# Tuning an antibody against a bacterial LAGLIDADG domain protein

The starting design was an antibody Fv, with a heavy chain (HC) and a light chain (LC), modelled against a bacterial homing endonuclease LAGLIDADG domain-containing protein. All structures and binding outcomes here came from computational prediction, and none was measured.

Target sequence: MLLRGYKFTVGMCLADSEKIRIVAKLTDDIGDVLPYLNATFRGCVYNHNEQVLTLKKDGRQITFRPKEIAITKLENENKARKILDWLKNLINKTYDNRENIKPKLDSWLILTPLSLSGSLPGEGL

Starting design: VH: EVQLLESGGGLVQPGGSLRLSCAASGFDIEFYEMNWVRQAPGKGLEWVSSIGGVFGYTYYADSVKGRFTISRDNSKNTLYLQMNSLRAEDTAVYYCAGAEAFGAMDVWGQGTTVTVSS VL: DIQMTQSPSSLSASVGDRVTITCRSSQRINNLLNWYQQKPGKAPKLLIFVASRLQSGVPSRFRGSGSETDFTLTISGLQPEDSATYYCQQSFSPPYTFGGGTKVEIK

Predicted complex (target, then binder):
Amino acid sequence: MLLRGYKFTVGMCLADSEKIRIVAKLTDDIGDVLPYLNATFRGCVYNHNEQVLTLKKDGRQITFRPKEIAITKLENENKARKILDWLKNLINKTYDNRENIKPKLDSWLILTPLSLSGSLPGEGL
Amino acid sequence: EVQLLESGGGLVQPGGSLRLSCAASGFDIEFYEMNWVRQAPGKGLEWVSSIGGVFGYTYYADSVKGRFTISRDNSKNTLYLQMNSLRAEDTAVYYCAGAEAFGAMDVWGQGTTVTVSS
Amino acid sequence: DIQMTQSPSSLSASVGDRVTITCRSSQRINNLLNWYQQKPGKAPKLLIFVASRLQSGVPSRFRGSGSETDFTLTISGLQPEDSATYYCQQSFSPPYTFGGGTKVEIK
Repeated sequence: MLLRGYKFTVGMCLADSEKIRIVAKLTDDIGDVLPYLNATFRGCVYNHNEQVLTLKKDGRQITFRPKEIAITKLENENKARKILDWLKNLINKTYDNRENIKPKLDSWLILTPLSLSGSLPGEGL
Repeated sequence: EVQLLESGGGLVQPGGSLRLSCAASGFDIEFYEMNWVRQAPGKGLEWVSSIGGVFGYTYYADSVKGRFTISRDNSKNTLYLQMNSLRAEDTAVYYCAGAEAFGAMDVWGQGTTVTVSS
Repeated sequence: DIQMTQSPSSLSASVGDRVTITCRSSQRINNLLNWYQQKPGKAPKLLIFVASRLQSGVPSRFRGSGSETDFTLTISGLQPEDSATYYCQQSFSPPYTFGGGTKVEIK
């Protein structure tokens, strides 16, 4: 079991005042698992040098860093906890099975993938 | 205890419609990749459609695209398959299946039979 | 679409035998390959996930191996209850295609 827990803080999504965003501080460093999440998640963008993995659809964004998960465009805190608990489970399952998964260390040609950050962390914060 | 229970199968004429339901218990379907998999009589397994994850992406086999619609009602913990413009080739047992991780379907229902015949 | 070619289509073996089933994908699938067992009149049951991880409750005589495009399910010490049809399935990219199946019969 790699990730044991988290504690999050709540902010408002500026683009949608009826939604919240959260920043979860993790009890454990998940940096080494990110290439394996990149190999098994659909539709993600991974910057190996910065250790940042991003999933985004319809304005909702989940950003993984070694000690942090940020989620935007959430309905409420109860939804935040459900998604974080689900992500914790997936992180731990991926870690437990990493020997069978080829890590994906993306080396795509990017000028500034996360500095183009219309998706944030700054947006809607 | 984790369970999936399909319903809504039956006999229908070509060109007709059916809606299949799959009631889940013991887990939240919102956090599983949910699948419909069919098996024609005496034939192998054929993946039909998926809906999954918090983002709810949907995918379809080419053989059903435009005719079938996968959906879910997370508040009822129920998966659906709307089947329109049915053809004889759609005759099969339809299974509901869930994958917790890696697309590995670790929960299956017992299936519901759809027969498309004149 | 990723084609999954499974062989043999059927085989017959005795209790105690070592049985090998192969599955080839038309492209690399990053070990996102799952194996299922299906008995007549029953729903499929997950045996192996991510090429070689044994699902909980599955006997250790089942072993998955291989990588990239070539995968193998091995049953060491075949038992009467292993009479079933076995399917591989890739979960790398939609459509999540199955192999054609391998029917295993006990002599």

Numbering is sequential along each chain, with no antibody scheme applied. HC F31 and V54 sat against target I83 and W86 on a helix, while HC F55 and Y57 lay on the strand around target K57. In CDR-H3, HC F102 packed among target T40, K93, T94, N97 and I101. Salt bridges joined HC E30, E33 and E100 to target K79, R42 and K93, respectively. The LC mainly met target R42 and the stretch from N97 to K102.

Each trial was built on and compared with the reference, the best design up to that point.

## Trial 1: HC F55L, HC Y57Q and LC N31G

These mutations were predicted to be helpful, and the variant became the reference. HC L55 still packed on target L55, K57 and R60, though it lost I62 and the backbone hydrogen bond to K57. HC Q57 added a hydrogen bond to the target R42 backbone. LC G31 gave up its bond to target N100, but the pose shifted and LC N30 paired backbones with target K102. Smaller side chains may have let the antibody settle differently, though no single mutation can be credited.

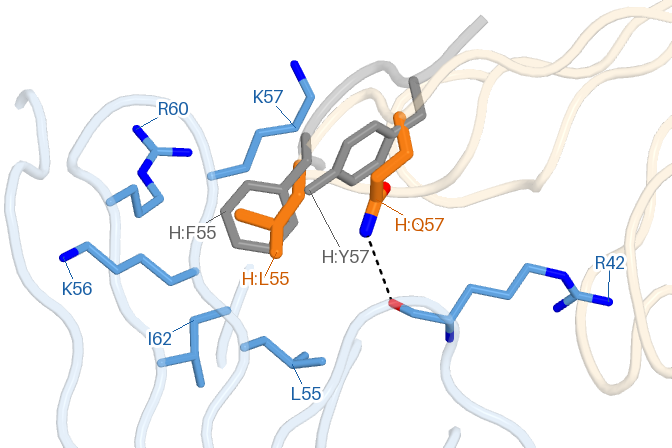
HC F55L and Y57Q near target R42, L55, K57, R60 and I62, with old side chains gray, new ones orange and target residues blue. In every panel, a dashed line is a polar contact in that particular model; the text goes by what most predictions agree on, which may be fewer bonds.

## Trial 2: HC G53P and LC F92V

This pair was expected to enhance affinity and was carried forward into the reference. Glycine at HC 53 had only grazed target W86, whereas proline packed against it. LC V92 lost the phenylalanine's marginal contact with target R42. Proline offers a nonpolar ring to the tryptophan and restricts its loop, a plausible explanation, although the mutations were not tested separately.

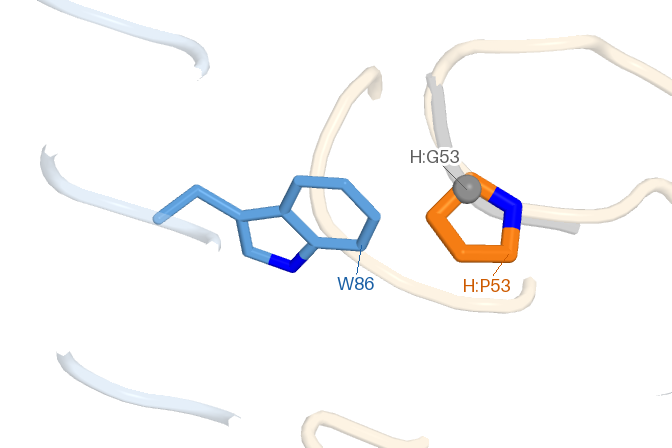
HC G53P beside target W86.

## Trial 3: HC F31S, LC N30Q and LC G31A

The variant ranked far lower. HC F31, in CDR-H1, had covered target K82, I83 and W86, but serine scarcely reached W86. LC Q30 lost the hydrogen bonds to the target A39 and K102 backbones, and LC A31 added little. The pose moved, and new salt bridges from HC D28 and E30 to target K82 evidently did not compensate.

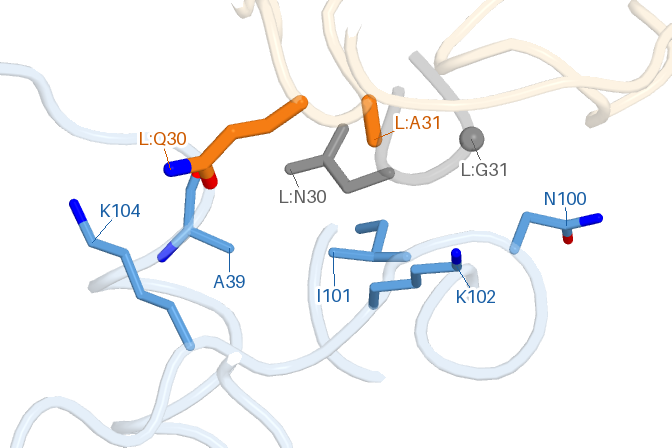
LC N30Q and G31A near target A39, N100, I101, K102 and K104.

## Trial 4: HC F31P and HC G56Y

This design was expected to be a much weaker binder. HC P31 kept its packing and backbone hydrogen bond with target W86 but left K82 and I83. HC Y56 gained a hydrogen bond to target K79. Reduced coverage of the helix was a likely cost, though replacing a loop glycine could also have hurt.

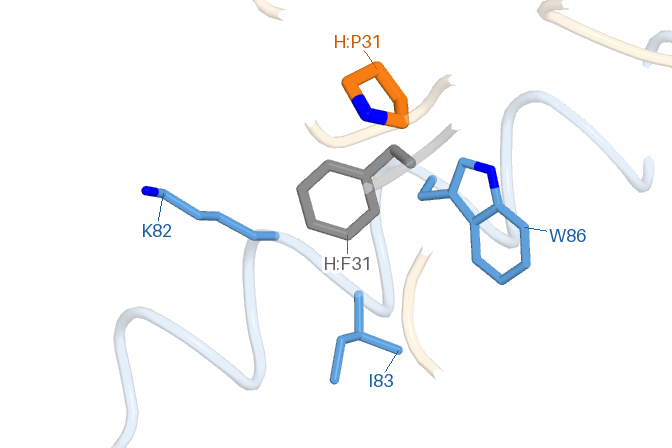
HC F31P with target K82, I83 and W86.

## Trial 5: HC E33Q and LC V50I

These changes were predicted to be harmless, with no gain, so the reference stayed. HC E33 was by now only brushing target R42, leaving its charge little to do. LC I50 preserved the contacts with target N100 and reached N97, while elsewhere HC E100 lost its hydrogen bond to target N89.

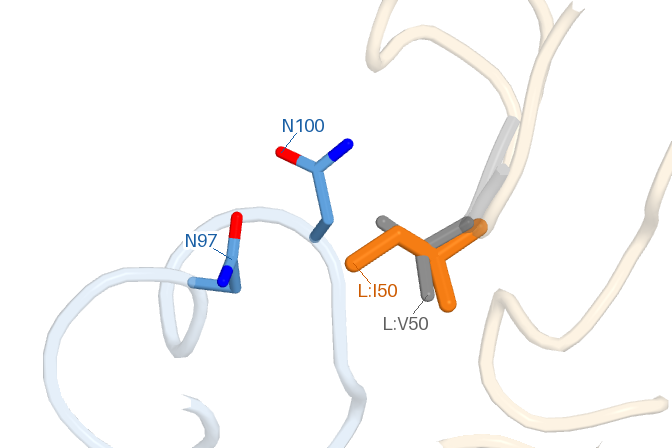
LC V50I next to target N97 and N100.

## Trial 6: HC P53A and LC Y96S

The pair ranked level with the reference and was not adopted. Alanine at HC 53 still packed on target W86, suggesting that a small nonpolar side chain sufficed. LC S96 lost the tyrosine's hydrogen bond and packing with target R42, contacts that appeared dispensable.

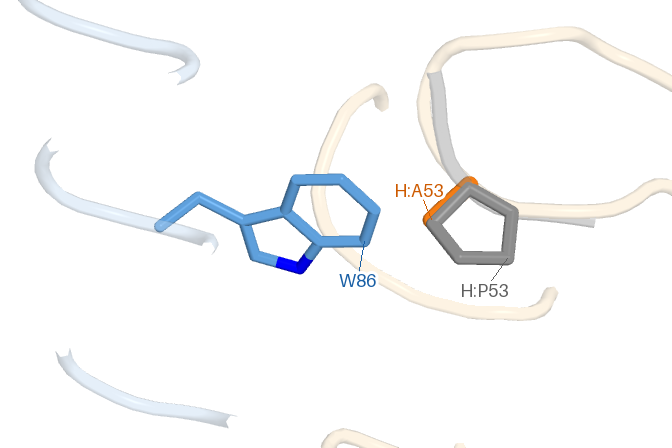
HC P53A against target W86.

## Trial 7: HC F102W and LC R28E

Predicted affinity was essentially unchanged, and so was the reference. HC W102 held most of the phenylalanine's contacts, losing target I101 but hydrogen bonding to T94. LC E28 turned a like-charge encounter with target K102 into a salt bridge. HC E100's lost contacts with target N89 and K93 may have offset these gains.

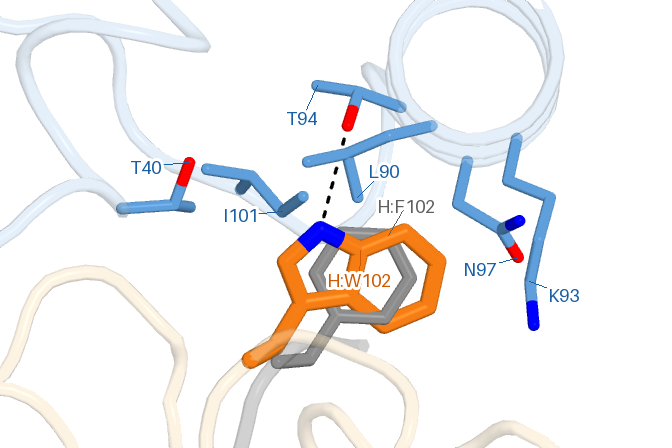
HC F102W among target T40, L90, K93, T94, N97 and I101.

## Trial 8: HC E30D and HC F31I

Together these were predicted to be harmful. HC D30 formed salt bridges with both target K79 and K82. HC I31 retained target K82 and W86 but missed I83. A branched hydrophobic side chain seemed an incomplete substitute for the broad aromatic ring, even with extra charge pairing nearby.

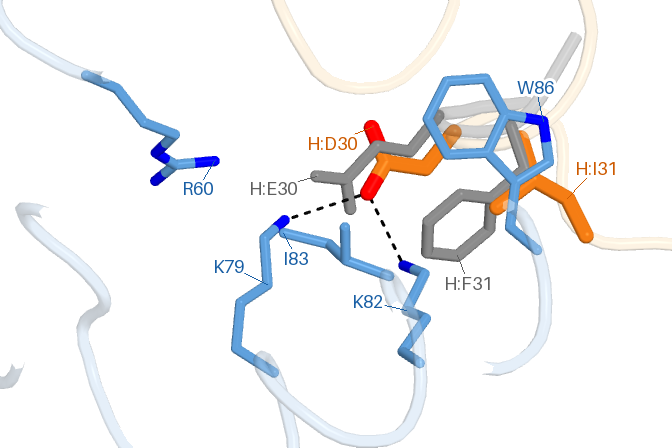
HC E30D and F31I near target R60, K79, K82, I83 and W86.

## Trial 9: HC Q57N and LC R53K

This variant was expected to bind about as tightly as the reference, which was retained. HC N57 still packed on target K57. LC K53 stayed against target N97 and N100, trading hydrogen bonds to N97 and the D96 backbone for a salt bridge with E99. Either long, positive side chain apparently suited this polar patch.

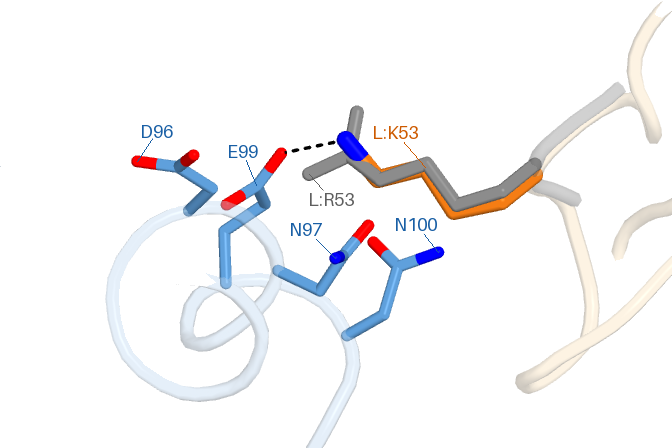
LC R53K alongside target D96, N97, E99 and N100.

## Trial 10: HC L55F, LC F49P and LC V50A

The combination was expected to reduce affinity. HC F55 regained target I62 but lost K56. LC P49 made no steady contact, and LC A50 kept its backbone hydrogen bond to target N100 without the packing. LC R53 also loosened from target N97 and N100, so a proline in the adjacent framework may have disturbed CDR-L2.

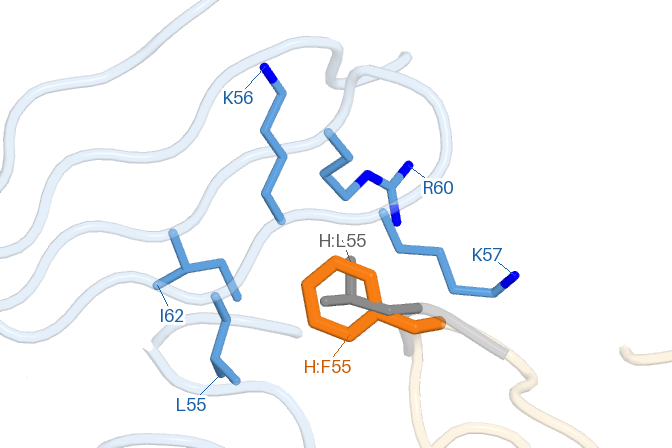
HC L55F with target L55, K56, K57, R60 and I62.

## Trial 11: HC E30Y, HC E33L and HC F102M

This design was predicted to bind far more weakly. HC Y30 exchanged the salt bridge with target K79 for packing and a hydrogen bond to R60, while HC L33 had no steady partner. HC M102 retained only target N97, abandoning T40, K93, T94 and I101. Flexible methionine probably filled this site poorly, though the lost negative charges may have contributed.

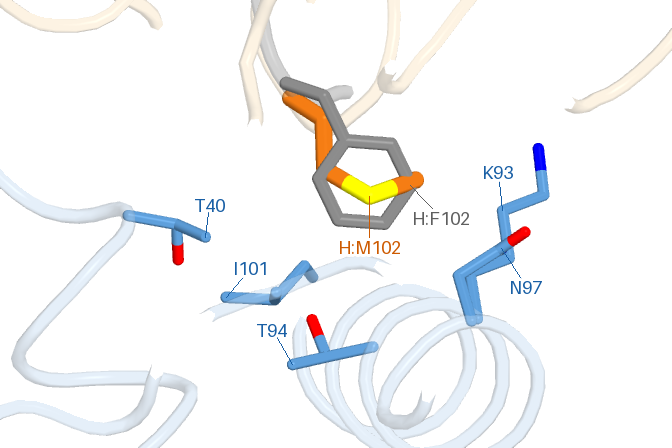
HC F102M near target T40, K93, T94, N97 and I101.

## Trial 12: HC L55F and HC Q57Y

Restoring both starting residues was predicted to be harmless but no better, and the reference stood. HC F55 recovered target I62 and the backbone hydrogen bond to K57, and HC Y57 bonded to the target K56 backbone. This tolerance hinted that LC N31G mattered in trial 1, and that the LC mutations caused the loss in trial 10.

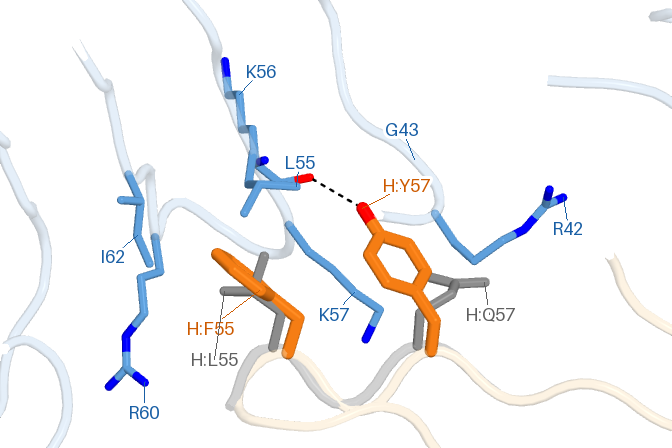
HC L55F and Q57Y near target R42, L55, K56, K57, R60 and I62.

## Trial 13: HC F102Y and LC P94F

The variant ranked about the same and was set aside. HC Y102 preserved most of the ring's packing and added hydrogen bonds to target K93 and T94. LC F94 packed on target R42. As with tryptophan, keeping an aromatic ring at HC 102 seemed to matter more than adding polar contacts.

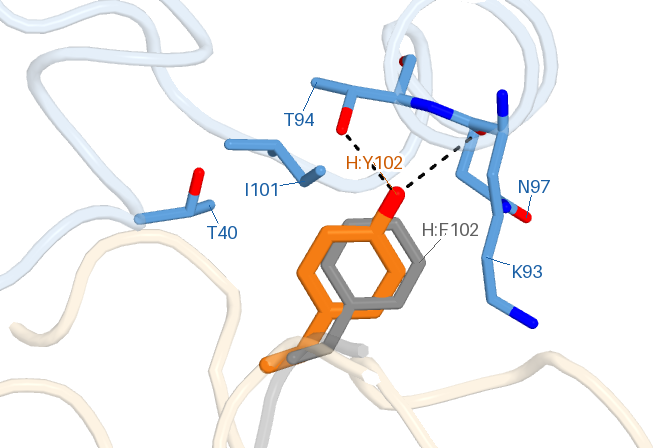
HC F102Y among target T40, K93, T94, N97 and I101.

## Trial 14: LC F49R and LC V50N

A weaker binder was expected from this pair. LC R49 only skimmed target N97, as phenylalanine had, and LC N50 kept the valine's contacts with target N100. The contacts did not explain the decline.

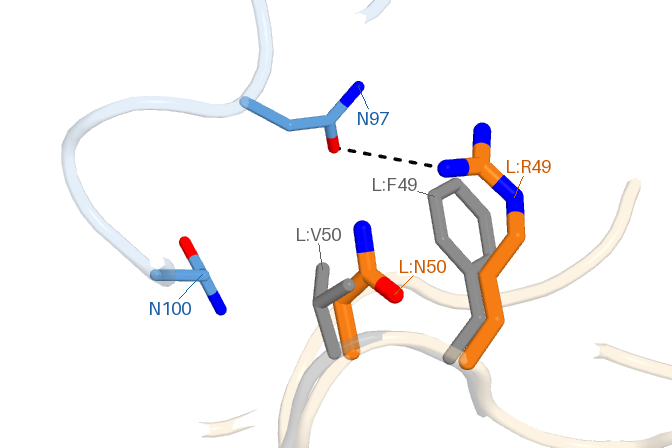
LC F49R and V50N beside target N97 and N100.

## Trial 15: HC F31S and HC Q57W

These mutations were predicted to be very harmful. HC S31 again gave up the packing on target K82, I83 and W86. HC W57 touched target K57 and reached P121, but the pose shifted and HC L55 lost target L55 and K57. The resemblance to trial 3 pointed toward the shared serine.

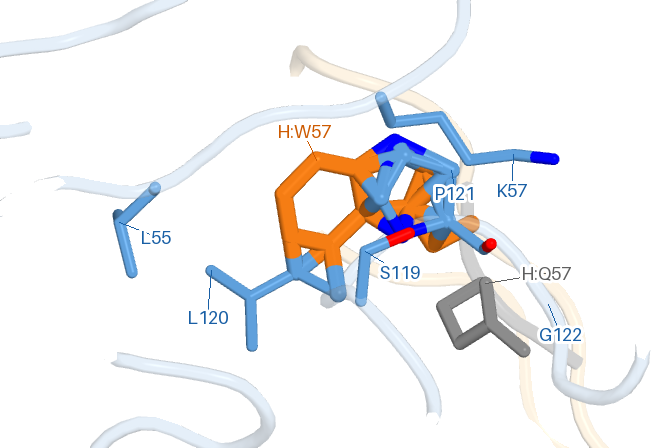
HC Q57W near target L55, K57 and S119 through G122.

## Trial 16: HC F31T and LC G31N

The design ranked much lower. HC T31 held target W86 but not K82 or I83. LC N31 recovered its hydrogen bond to the target N100 backbone, while LC N30 lost its pairing with target K102. Either change could have contributed.

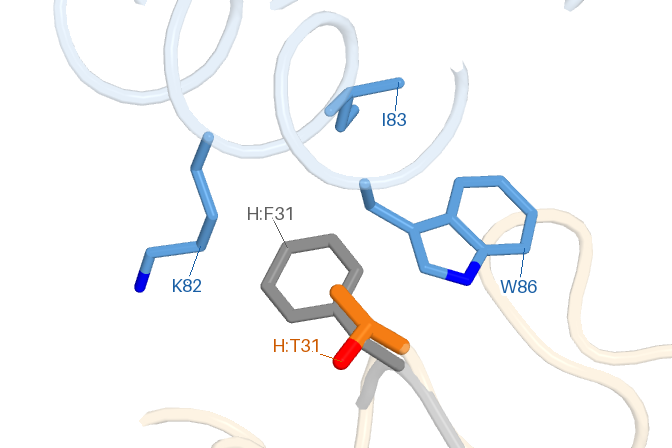
HC F31T with target K82, I83 and W86.

## Trial 17: HC Q57I, LC N30Y and LC Y96I

This set was expected to leave affinity about the same and was not kept. HC I57 packed on target L55 and K57, and LC I96 on target R42. LC Y30 lost the bond to target A39 but packed on K102 and K104. It also preserved the backbone pairing with target K102, which may matter more than the side chain.

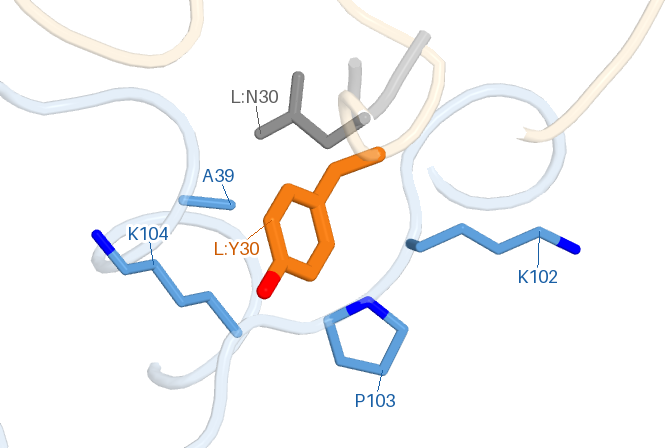
LC N30Y near target A39, K102, P103 and K104.

## The final design

The best design came from trial 2 and carried HC G53P, F55L and Y57Q with LC N31G and F92V. It ranked far higher than the start, with a confidently predicted interface.

Final design: VH: EVQLLESGGGLVQPGGSLRLSCAASGFDIEFYEMNWVRQAPGKGLEWVSSIGPVLGQTYYADSVKGRFTISRDNSKNTLYLQMNSLRAEDTAVYYCAGAEAFGAMDVWGQGTTVTVSS VL: DIQMTQSPSSLSASVGDRVTITCRSSQRINGLLNWYQQKPGKAPKLLIFVASRLQSGVPSRFRGSGSETDFTLTISGLQPEDSATYYCQQSVSPPYTFGGGTKVEIK

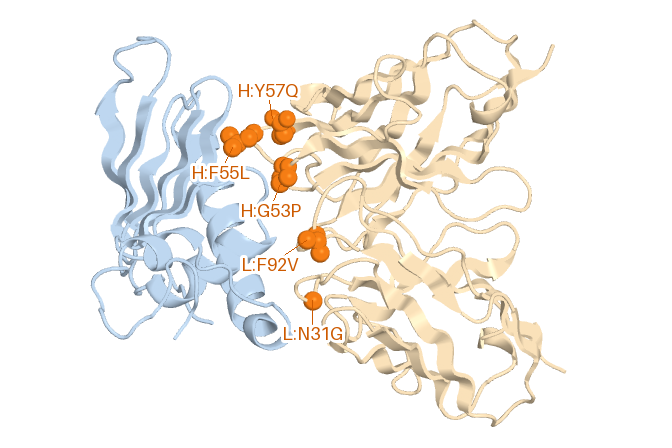
The whole final complex, with the target pale blue, the binder pale orange and side chains that differ from the start as orange spheres.

## What this target wants

The predictions favored aromatic rings at HC 31 and HC 102. Phenylalanine at HC 31 spanned target K82, I83 and W86, and every variant replacing it ranked lower, although each carried other mutations. At HC 102, phenylalanine, tyrosine and tryptophan all fitted against target T40, K93 and T94.

Around these anchors, the favored designs had proline or alanine at HC 53 against target W86, leucine or phenylalanine at HC 55, and an acidic HC 30 facing target K79. On the LC, they had valine or isoleucine at 50 and arginine or lysine at 53 beside target N100. Glycine at LC 31 accompanied the backbone pairing of LC 30 with target K102. HC 57 and LC 96 tolerated varied side chains.

The predictions argued against shrinking HC F31, putting methionine at HC 102, or replacing LC F49 and V50 together. Extra salt bridges to target K82 never rescued a design that had lost its aromatic cover on that helix.